Q: Which surface does this minibinder cover on its target, bacterial adenosylmethionine decarboxylase?

Target: MDDTGYHYLIDAHVKHPTLLLDASRLKNIFAEALEGFSVLNFVDHKFGEGGGVTGLFLLAESHCSYHTYPESAYIAIDVFTCGREPSEIVPKLIDSLDCEHHVIRYQRRGTCAIPRALHGEPQAHCVEV

Starting binder: VSSPFVVYMQQDTPEELLAEVREYLADLKRDRGFSDKALAKIEQQALEQLKEGKNEIALVVAN

Here is the predicted structure of the unmutated complex.
């Protein structure tokens, strides 16, 4: 079984920070973006009246999480899937959150992401011992 | 919405980064149905930045 994971890390400023206080609206935005994936469970927490929201979707293959900081108009997002590349989720989220500025990073995960400290070769592929 | 986006990728060396880009392109083709023309445009962006010795690059992902 291939153990490859596909991990998008999104850091964004949103145009309308009041969205970042709204746990129900955030849940709906993320649930819509995740329509192509099987949601097994969801939990969230709002940190007081003026505080941010943390949400976490457990998916059949994966997870998606967000942490909001309304005072900075900022949201941190993880999209992590196994078995299927999830890039279609990224522009849906950027659009639905009405992001002003954002940075998207991608990282492949899995056994091949662990460096082998043999022979000094670059880790473009796993180096077998 | 299937808007283009910019993604950053990083590895310890340019050689590793090129290999990861090529794996990423294969994933996009397999799972997202990207055309060979779109994939070639993404690869060209990577090749241009890697000539500079960078170990972090920015790719415009568009089909």
């Amino acid at each position: 079984m291939d153990d490859t994971g596909y991990h998008y890390l999104i850091d964004a400023h949103v145009k309308h920070p009041t969205l970042l206080l709204d746990a129900s609206r955030l849940k709906n935005i993320f649930a819509e973006a995740l329509e192509g994936f099987s949601v097994l469970n969801f939990v969230d927490h709002k940190f007081g009246e003026g505080g941010g929201v943390t949400g976490l979707f457990l998916l059949a293959e994966s997870h998606c999480s967000y942490h909001t900081y309304p005072e900075s108009a900022y949201i941190a997002i993880d999209v992590f899937t196994c078995g299927r590349e999830p890039s279609e989720i990224v522009p849906k989220l950027i659009d639905s959150l009405d992001c002003e500025h954002h940075v998207i990073r991608y990282q492949r995960r899995g056994t091949c992401a662990i460096p082998r400290a043999l022979h000094g070769e670059p880790q473009a592929h796993c180096v077998e011992v | 919405v299937s808007s283009p986006f910019v993604v950053y990728m990083q590895q310890d060396t340019p050689e590793e980064l090129l290999a990861e880009v090529r794996e990423y392109l294969a994933d996009l083709k397999r799972d997202r149905g990207f055309s060979d023309k779109a994939l070639a445009k993404i690869e060209q962006q990577a090749l241009e930045q890697l000539k500079e010795g960078k170990n972090e690059i920015a790719l415009v992902v568009a089909n």

A: It covers a sheet edge around the target's Val103 to Arg108, the neighboring Tyr6 and Tyr8, and a loop and helix around Glu85 to Pro91. The binder's first strand pairs with that edge, and its first helix lies alongside. All structures and binding effects here are computed, not measured, and may be mistaken.

Q: Taking the starting binder as the template, what does Arg32→Gln do?

A: It is predicted to be advantageous and enters the template. On the binder's helix, arginine forms a salt bridge with the target's Glu88 and a hydrogen bond to Ser87. Glutamine instead hydrogen-bonds to Glu88 and the backbone of Glu85, so a neutral amide may fit this acidic spot better. The gain comes despite the binder's Glu20 losing its salt bridge, and Glu23 its backbone hydrogen bond, with the target's Arg108.

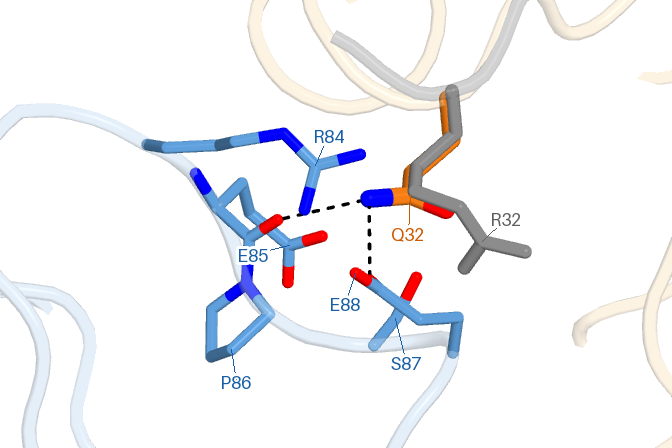
Arg32→Gln beside the target's Glu85, Ser87 and Glu88, with the old side chain gray, the new one orange and target residues blue. Throughout, dashed lines are the polar contacts of just the one model drawn; the text follows the consensus of the predictions, so the two can differ.

Q: What about Phe5→Tyr + Glu20→Ala?

A: This variant is expected to be a far weaker binder, and no reliable binding arrangement emerges. In the template, Phe5 on the first strand nestles among the target's Tyr8, Ser87, Val90, Pro91 and Ile104, while the helix's Glu20 touches Arg108. A hydroxyl may be unwelcome in that mostly nonpolar pocket, though either mutation could contribute.

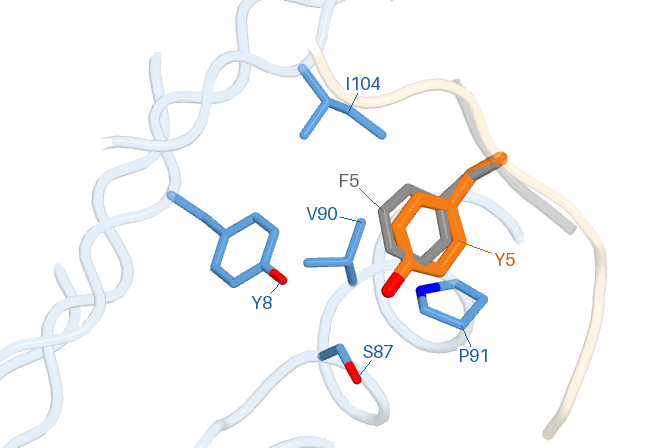
Phe5→Tyr with the target's Tyr8, Ser87, Val90, Pro91 and Ile104.

Q: How does Phe5→Gly + Val7→Met fare?

A: It is computed to be highly unfavorable, leaving the binder's placement uncertain. Glycine removes the pocket-filling ring, and long, flexible methionine replaces a valine seated against the target's Tyr8, Ile104, Arg105 and Tyr106. Both replacements also favor strands less, which could loosen the sheet pairing.

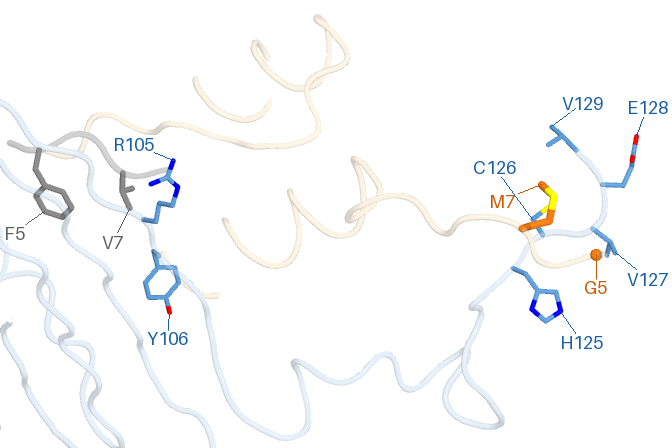
Phe5→Gly + Val7→Met, overlaid on the template's pose, with the target's Arg105, Tyr106 and His125 to Val129.

Q: And Glu23→Tyr + Asp31→Glu, both on the first helix?

A: Much weaker binding is predicted. Tyr23 still touches the target's Arg108 but lacks the salt bridge Glu23 makes in this template. Asp31 contacts the target's Arg84 and Glu85 and hydrogen-bonds to the Glu85 backbone; the longer glutamate retains only contact with Glu85. The binder's Glu20 takes over from Asp27 in pairing with Arg108, and Phe5 loses the target's Tyr8 and Ser87, suggesting a wider shift.

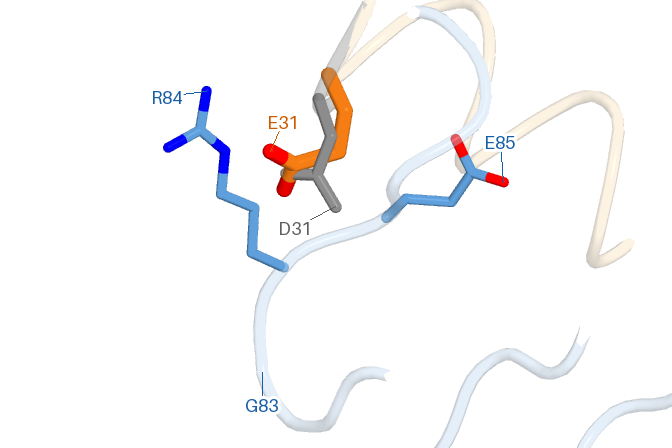
Asp31→Glu beside the target's Gly83, Arg84 and Glu85.

Q: What happens with Ala19→Arg + Glu23→Leu?

A: The pair is predicted to bind more tightly, and both mutations join the template. Leu23 gives up the salt bridge with the target's Arg108 but rests against it and hydrogen-bonds to it through the binder's backbone. Leucine may suit the nonpolar stem of arginine. Position 19 has no lasting target contact before or after, so any contribution there is probably indirect.

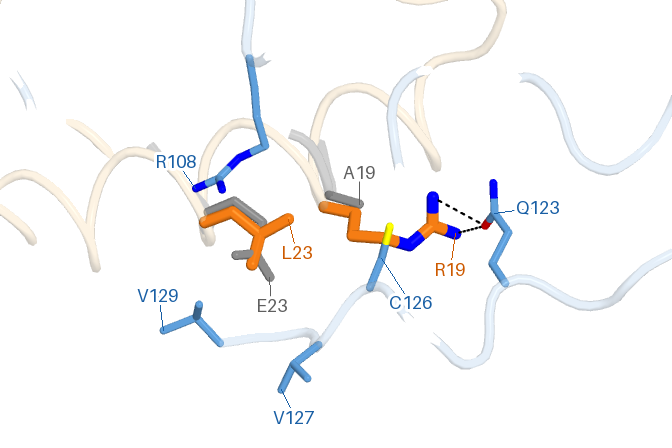
Ala19→Arg + Glu23→Leu with the target's Arg108, Gln123, Cys126, Val127 and Val129.

Q: What is the effect of Phe5→Leu + Ala26→Leu?

A: It is predicted to be severely damaging. Leu5 keeps the target's Val90, Pro91 and Ile104 but misses Tyr8 and Ser87, and the binder's Val7 loses Arg105. Leu26 reaches the target's Val129, where alanine had no stable contact, without rescuing the variant. Hydrophobicity alone may not be enough at position 5.

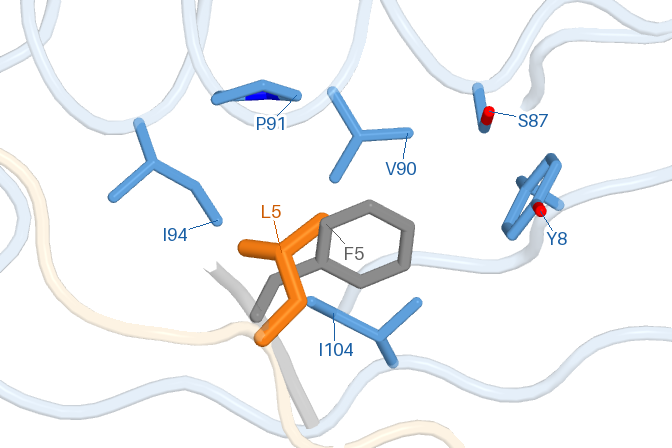
Phe5→Leu among the target's Tyr8, Ser87, Val90, Pro91, Ile94 and Ile104.

Q: How about Tyr24→Arg + Gln32→Asn?

A: A much weaker binder is expected. Arg24 reproduces tyrosine's hydrogen bond to the target's Tyr8 and its contacts with Tyr8 and Tyr106, so contacts explain little at this helix position. Asn32 keeps the bond to the target's Glu85 backbone and adds bonds to Glu85 and Ser87, but loses Glu88. The missing ring, the shorter reach or both could be responsible.

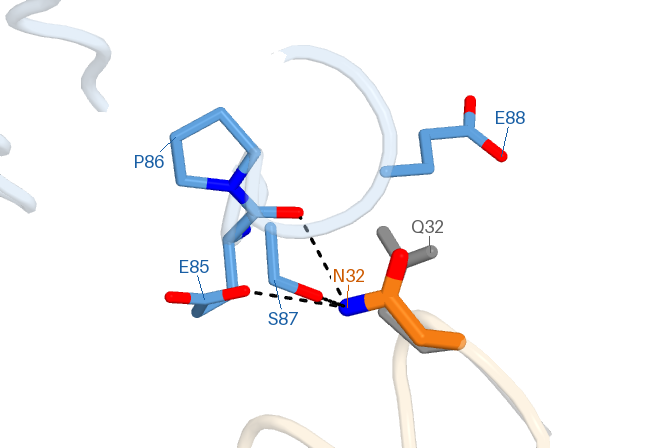
Gln32→Asn beside the target's Glu85, Pro86, Ser87 and Glu88.

Q: What does Phe5→Asn + Arg22→Val give?

A: The result is computed to be strongly unfavorable. Of the pocket phenylalanine occupies, Asn5 touches only the target's Ile104, and the binder's Val7 again loses Arg105. A small polar amide is probably a poor filler here. On the helix, Val22 meets the target's Val129, whereas arginine had no persistent partner, but the new contact does not make up the loss.

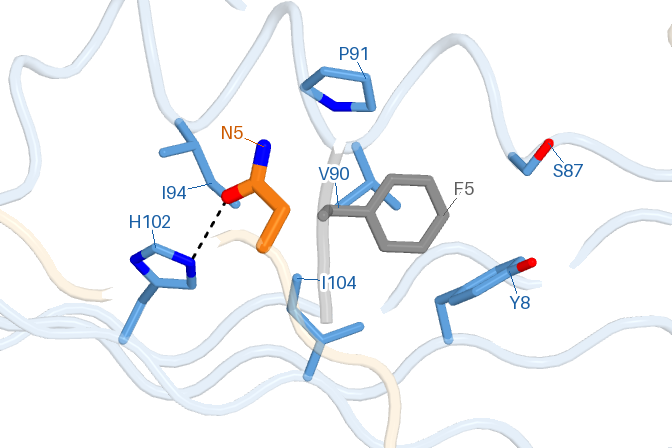
Phe5→Asn with the target's Tyr8, Ser87, Val90, Pro91, His102 and Ile104.

Q: And Phe5→Tyr + Arg19→Pro?

A: This variant is predicted to bind more weakly. Tyr5 touches the target's Val90, Pro91 and Ile104 but loses Tyr8 and Ser87, while the binder's Val7 separates from Ile104 and Arg105. The hydroxyl may displace the ring and its strand. Position 19 remains without a regular target contact, although proline could distort the helix and share the blame.

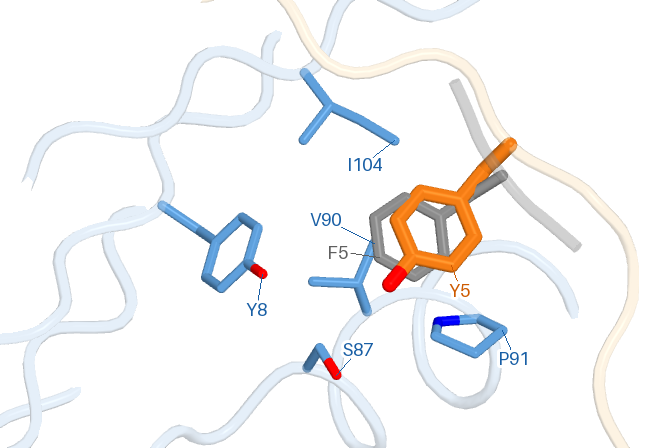
Phe5→Tyr amid the target's Tyr8, Ser87, Val90, Pro91 and Ile104.

Q: What comes of Leu23→Lys + Tyr24→Asn?

A: The combination is predicted to be very damaging and yields no dependable model of the complex. Lysine would put a positive charge where leucine meets the target's Arg108. Asparagine is probably too short to replace the tyrosine lying against the target's Tyr8 and Tyr106.

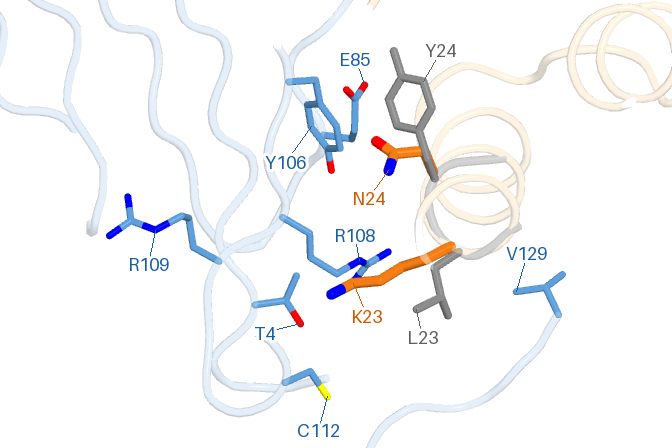
Leu23→Lys + Tyr24→Asn, superimposed on the template's pose, with the target's Glu85, Tyr106, Arg108 and Arg109.

Q: What about Ser2→Met + Ser3→Lys, in the binder's N-terminal loop?

A: This is expected to be a stronger binder, and it becomes the template. Both serines only graze the target's Pro91, with Ser3 also brushing Asp95. Met2 now lies against the target's Ser87, Glu88 and Pro91, and Lys3 forms a salt bridge with Asp95. Longer side chains appear to extend the interface along the target's helix, though their separate contributions are unknown.

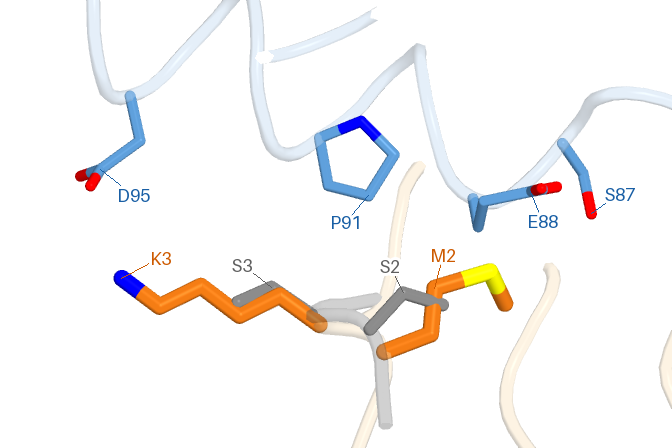
Ser2→Met + Ser3→Lys beside the target's Ser87, Glu88, Pro91 and Asp95.

Q: How does Met9→Gln + Glu56→His turn out?

A: It is predicted to bind far more weakly, with no trustworthy docking position. Met9, on the first strand, leans on the target's Tyr106, and polar glutamine may suit that ring less. Glu56, on the second strand, makes only marginal contact with the target's Arg105, but histidine would remove a complementary charge.

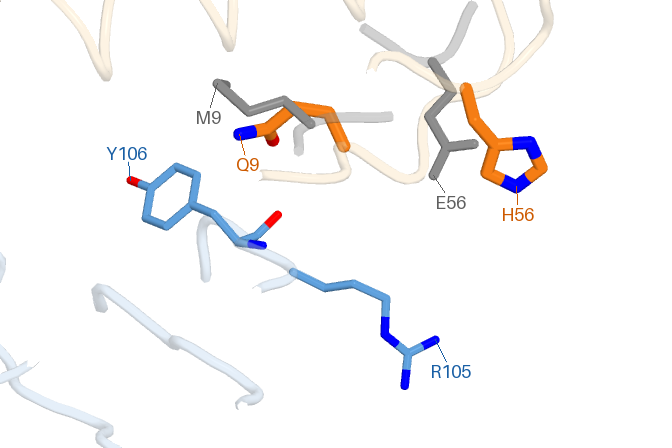
Met9→Gln + Glu56→His with the target's Arg105 and Tyr106.

Q: What does Leu28→Ile do by itself?

A: It is predicted to be tolerated, with essentially no change, so the template keeps leucine. From the helix, Leu28 skims the target's Glu85 and Ser87. Isoleucine settles against Glu85, and the binder's Tyr8 gains contact with the target's Arg105. These additions bring no evident benefit, and either aliphatic shape seems to fit.

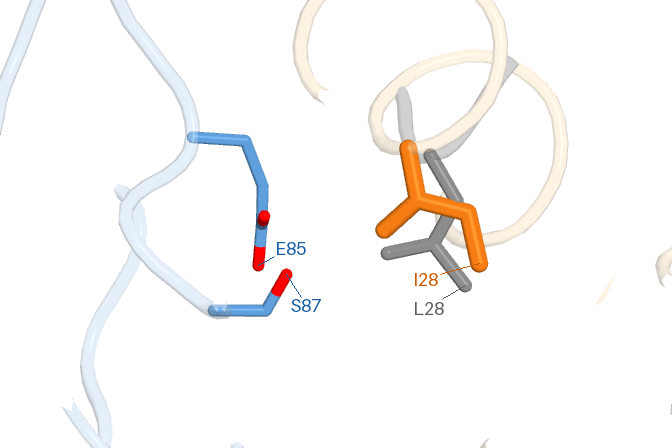
Leu28→Ile near the target's Glu85 and Ser87.

Q: And Asp31→Asn alone?

A: That mutation is computed to be unfavorable. Asparagine still touches the target's Glu85 but loses the backbone hydrogen bond and the contact with Arg84, as glutamate did, suggesting that both length and charge matter. The binder's Asp27 loses the target's Glu85 and its salt bridge with Arg108, and Arg30 loses its hydrogen bond to the target's Tyr6. The binder's Glu20 gains a salt bridge with Arg108, but Arg19 approaches the like charges of the target's Arg108 and Arg116.

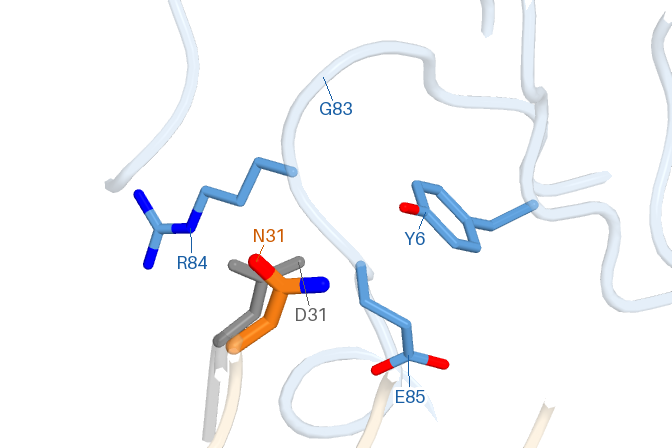
Asp31→Asn with the target's Tyr6, Gly83, Arg84 and Glu85.

Q: What is the outcome of Glu20→Thr + Leu23→Asn?

A: Binding is predicted to be about the same, and the template stays as it is. Thr20 lacks glutamate's faint contact with the target's Arg108, while Asn23 touches that arginine as leucine does. Position 23 therefore seems not to require a hydrophobic side chain, and Glu20 looks dispensable in this setting.

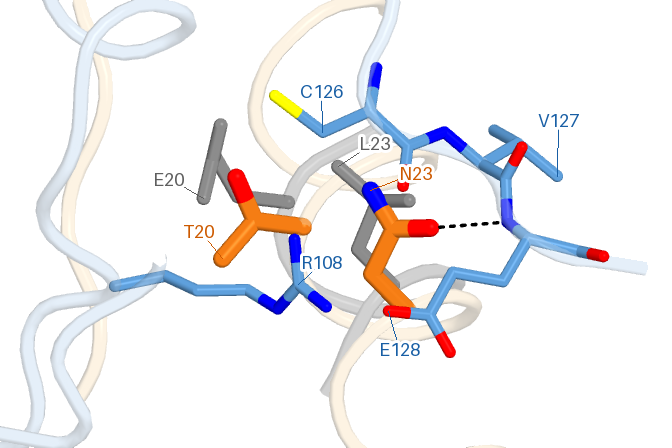
Glu20→Thr + Leu23→Asn with the target's Arg108, Cys126, Val127 and Glu128.

Q: How about Val7→Thr + Leu23→Phe?

A: A far weaker binder is expected, and its position on the target is unresolved. Threonine resembles valine in shape but brings a hydroxyl to the spot against the target's Tyr8, Ile104, Arg105 and Tyr106. Phenylalanine adds bulk beside the target's Arg108. Either could be costly, and the pair cannot tell us which.

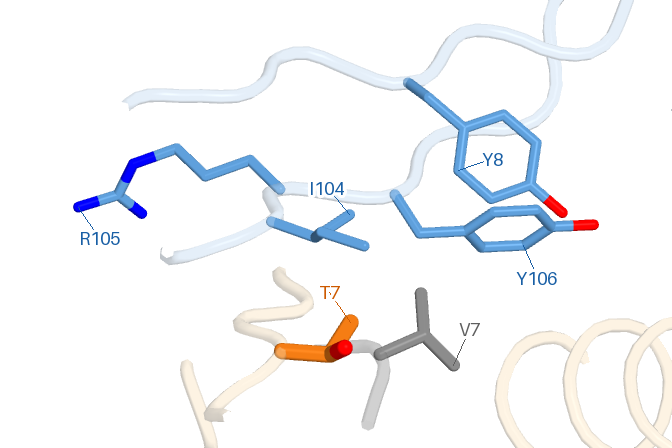
Val7→Thr with the target's Tyr8, Ile104, Arg105 and Tyr106.

Q: What happens with Met9→Phe + Tyr24→Trp?

A: They are predicted to be damaging together. Phe9 touches the target's Tyr106 as methionine does. Trp24 keeps Tyr106 and the hydrogen bond to the target's Tyr8, but both it and the binder's Phe5 lose their packing against that Tyr8. The larger side chains may disturb this aromatic cluster.

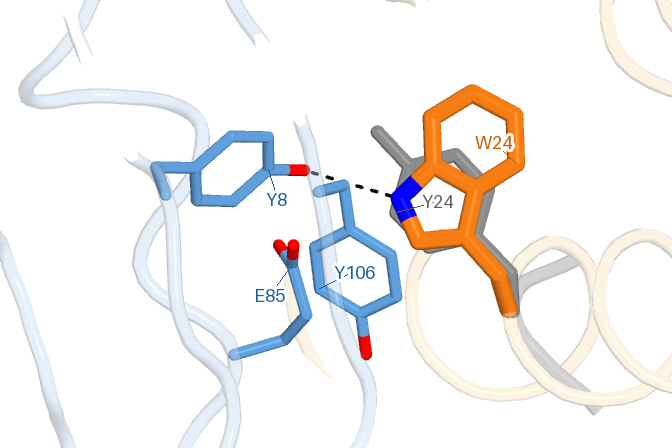
Tyr24→Trp with the target's Tyr8, Glu85 and Tyr106.

Q: Which design is best overall?

A: The template carrying Ser2→Met + Ser3→Lys + Ala19→Arg + Glu23→Leu + Arg32→Gln. It is predicted to bind much more tightly than the starting binder, and its interface is modelled with confidence.

Best design: VMKPFVVYMQQDTPEELLREVRLYLADLKRDQGFSDKALAKIEQQALEQLKEGKNEIALVVAN

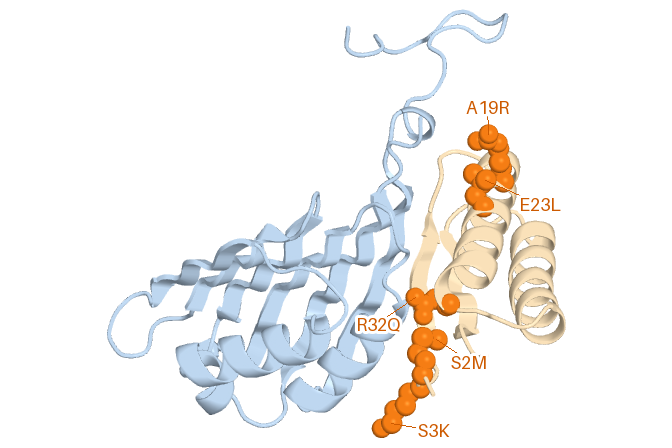
The whole complex, with the target pale blue, the binder pale orange and side chains that differ from the start as orange spheres.

Q: What does this target want from a binder?

A: The predictions favor a strand paired with the sheet edge, the binder's Tyr8 making backbone hydrogen bonds to the target's Ile104 and Tyr106. Around it, they favor phenylalanine at binder position 5 for the pocket by the target's Val90 and Pro91, nonpolar Val7 and Met9 along the edge, and Tyr24 against the target's Tyr8 and Tyr106. Every variant altering position 5, 7, 9 or 24 is computed to be unfavorable, though each carries another mutation.

On the binder's helix, they favor a short acid at 31 and glutamine at 32 for the target's Arg84 to Glu88, supported by Asp27 pairing with the target's Arg108 and Arg30 bonding to its Tyr6. Position 23 accepts leucine or asparagine. At the N-terminus, they favor methionine at 2 over the target's Pro91 together with lysine at 3 facing its Asp95.

They argue against smaller or more polar side chains at binder position 5 and against neutralizing Asp31. More tentatively, they discourage lengthening Asp31, adding polarity at 7 or 9, and placing a ring or positive charge at 23.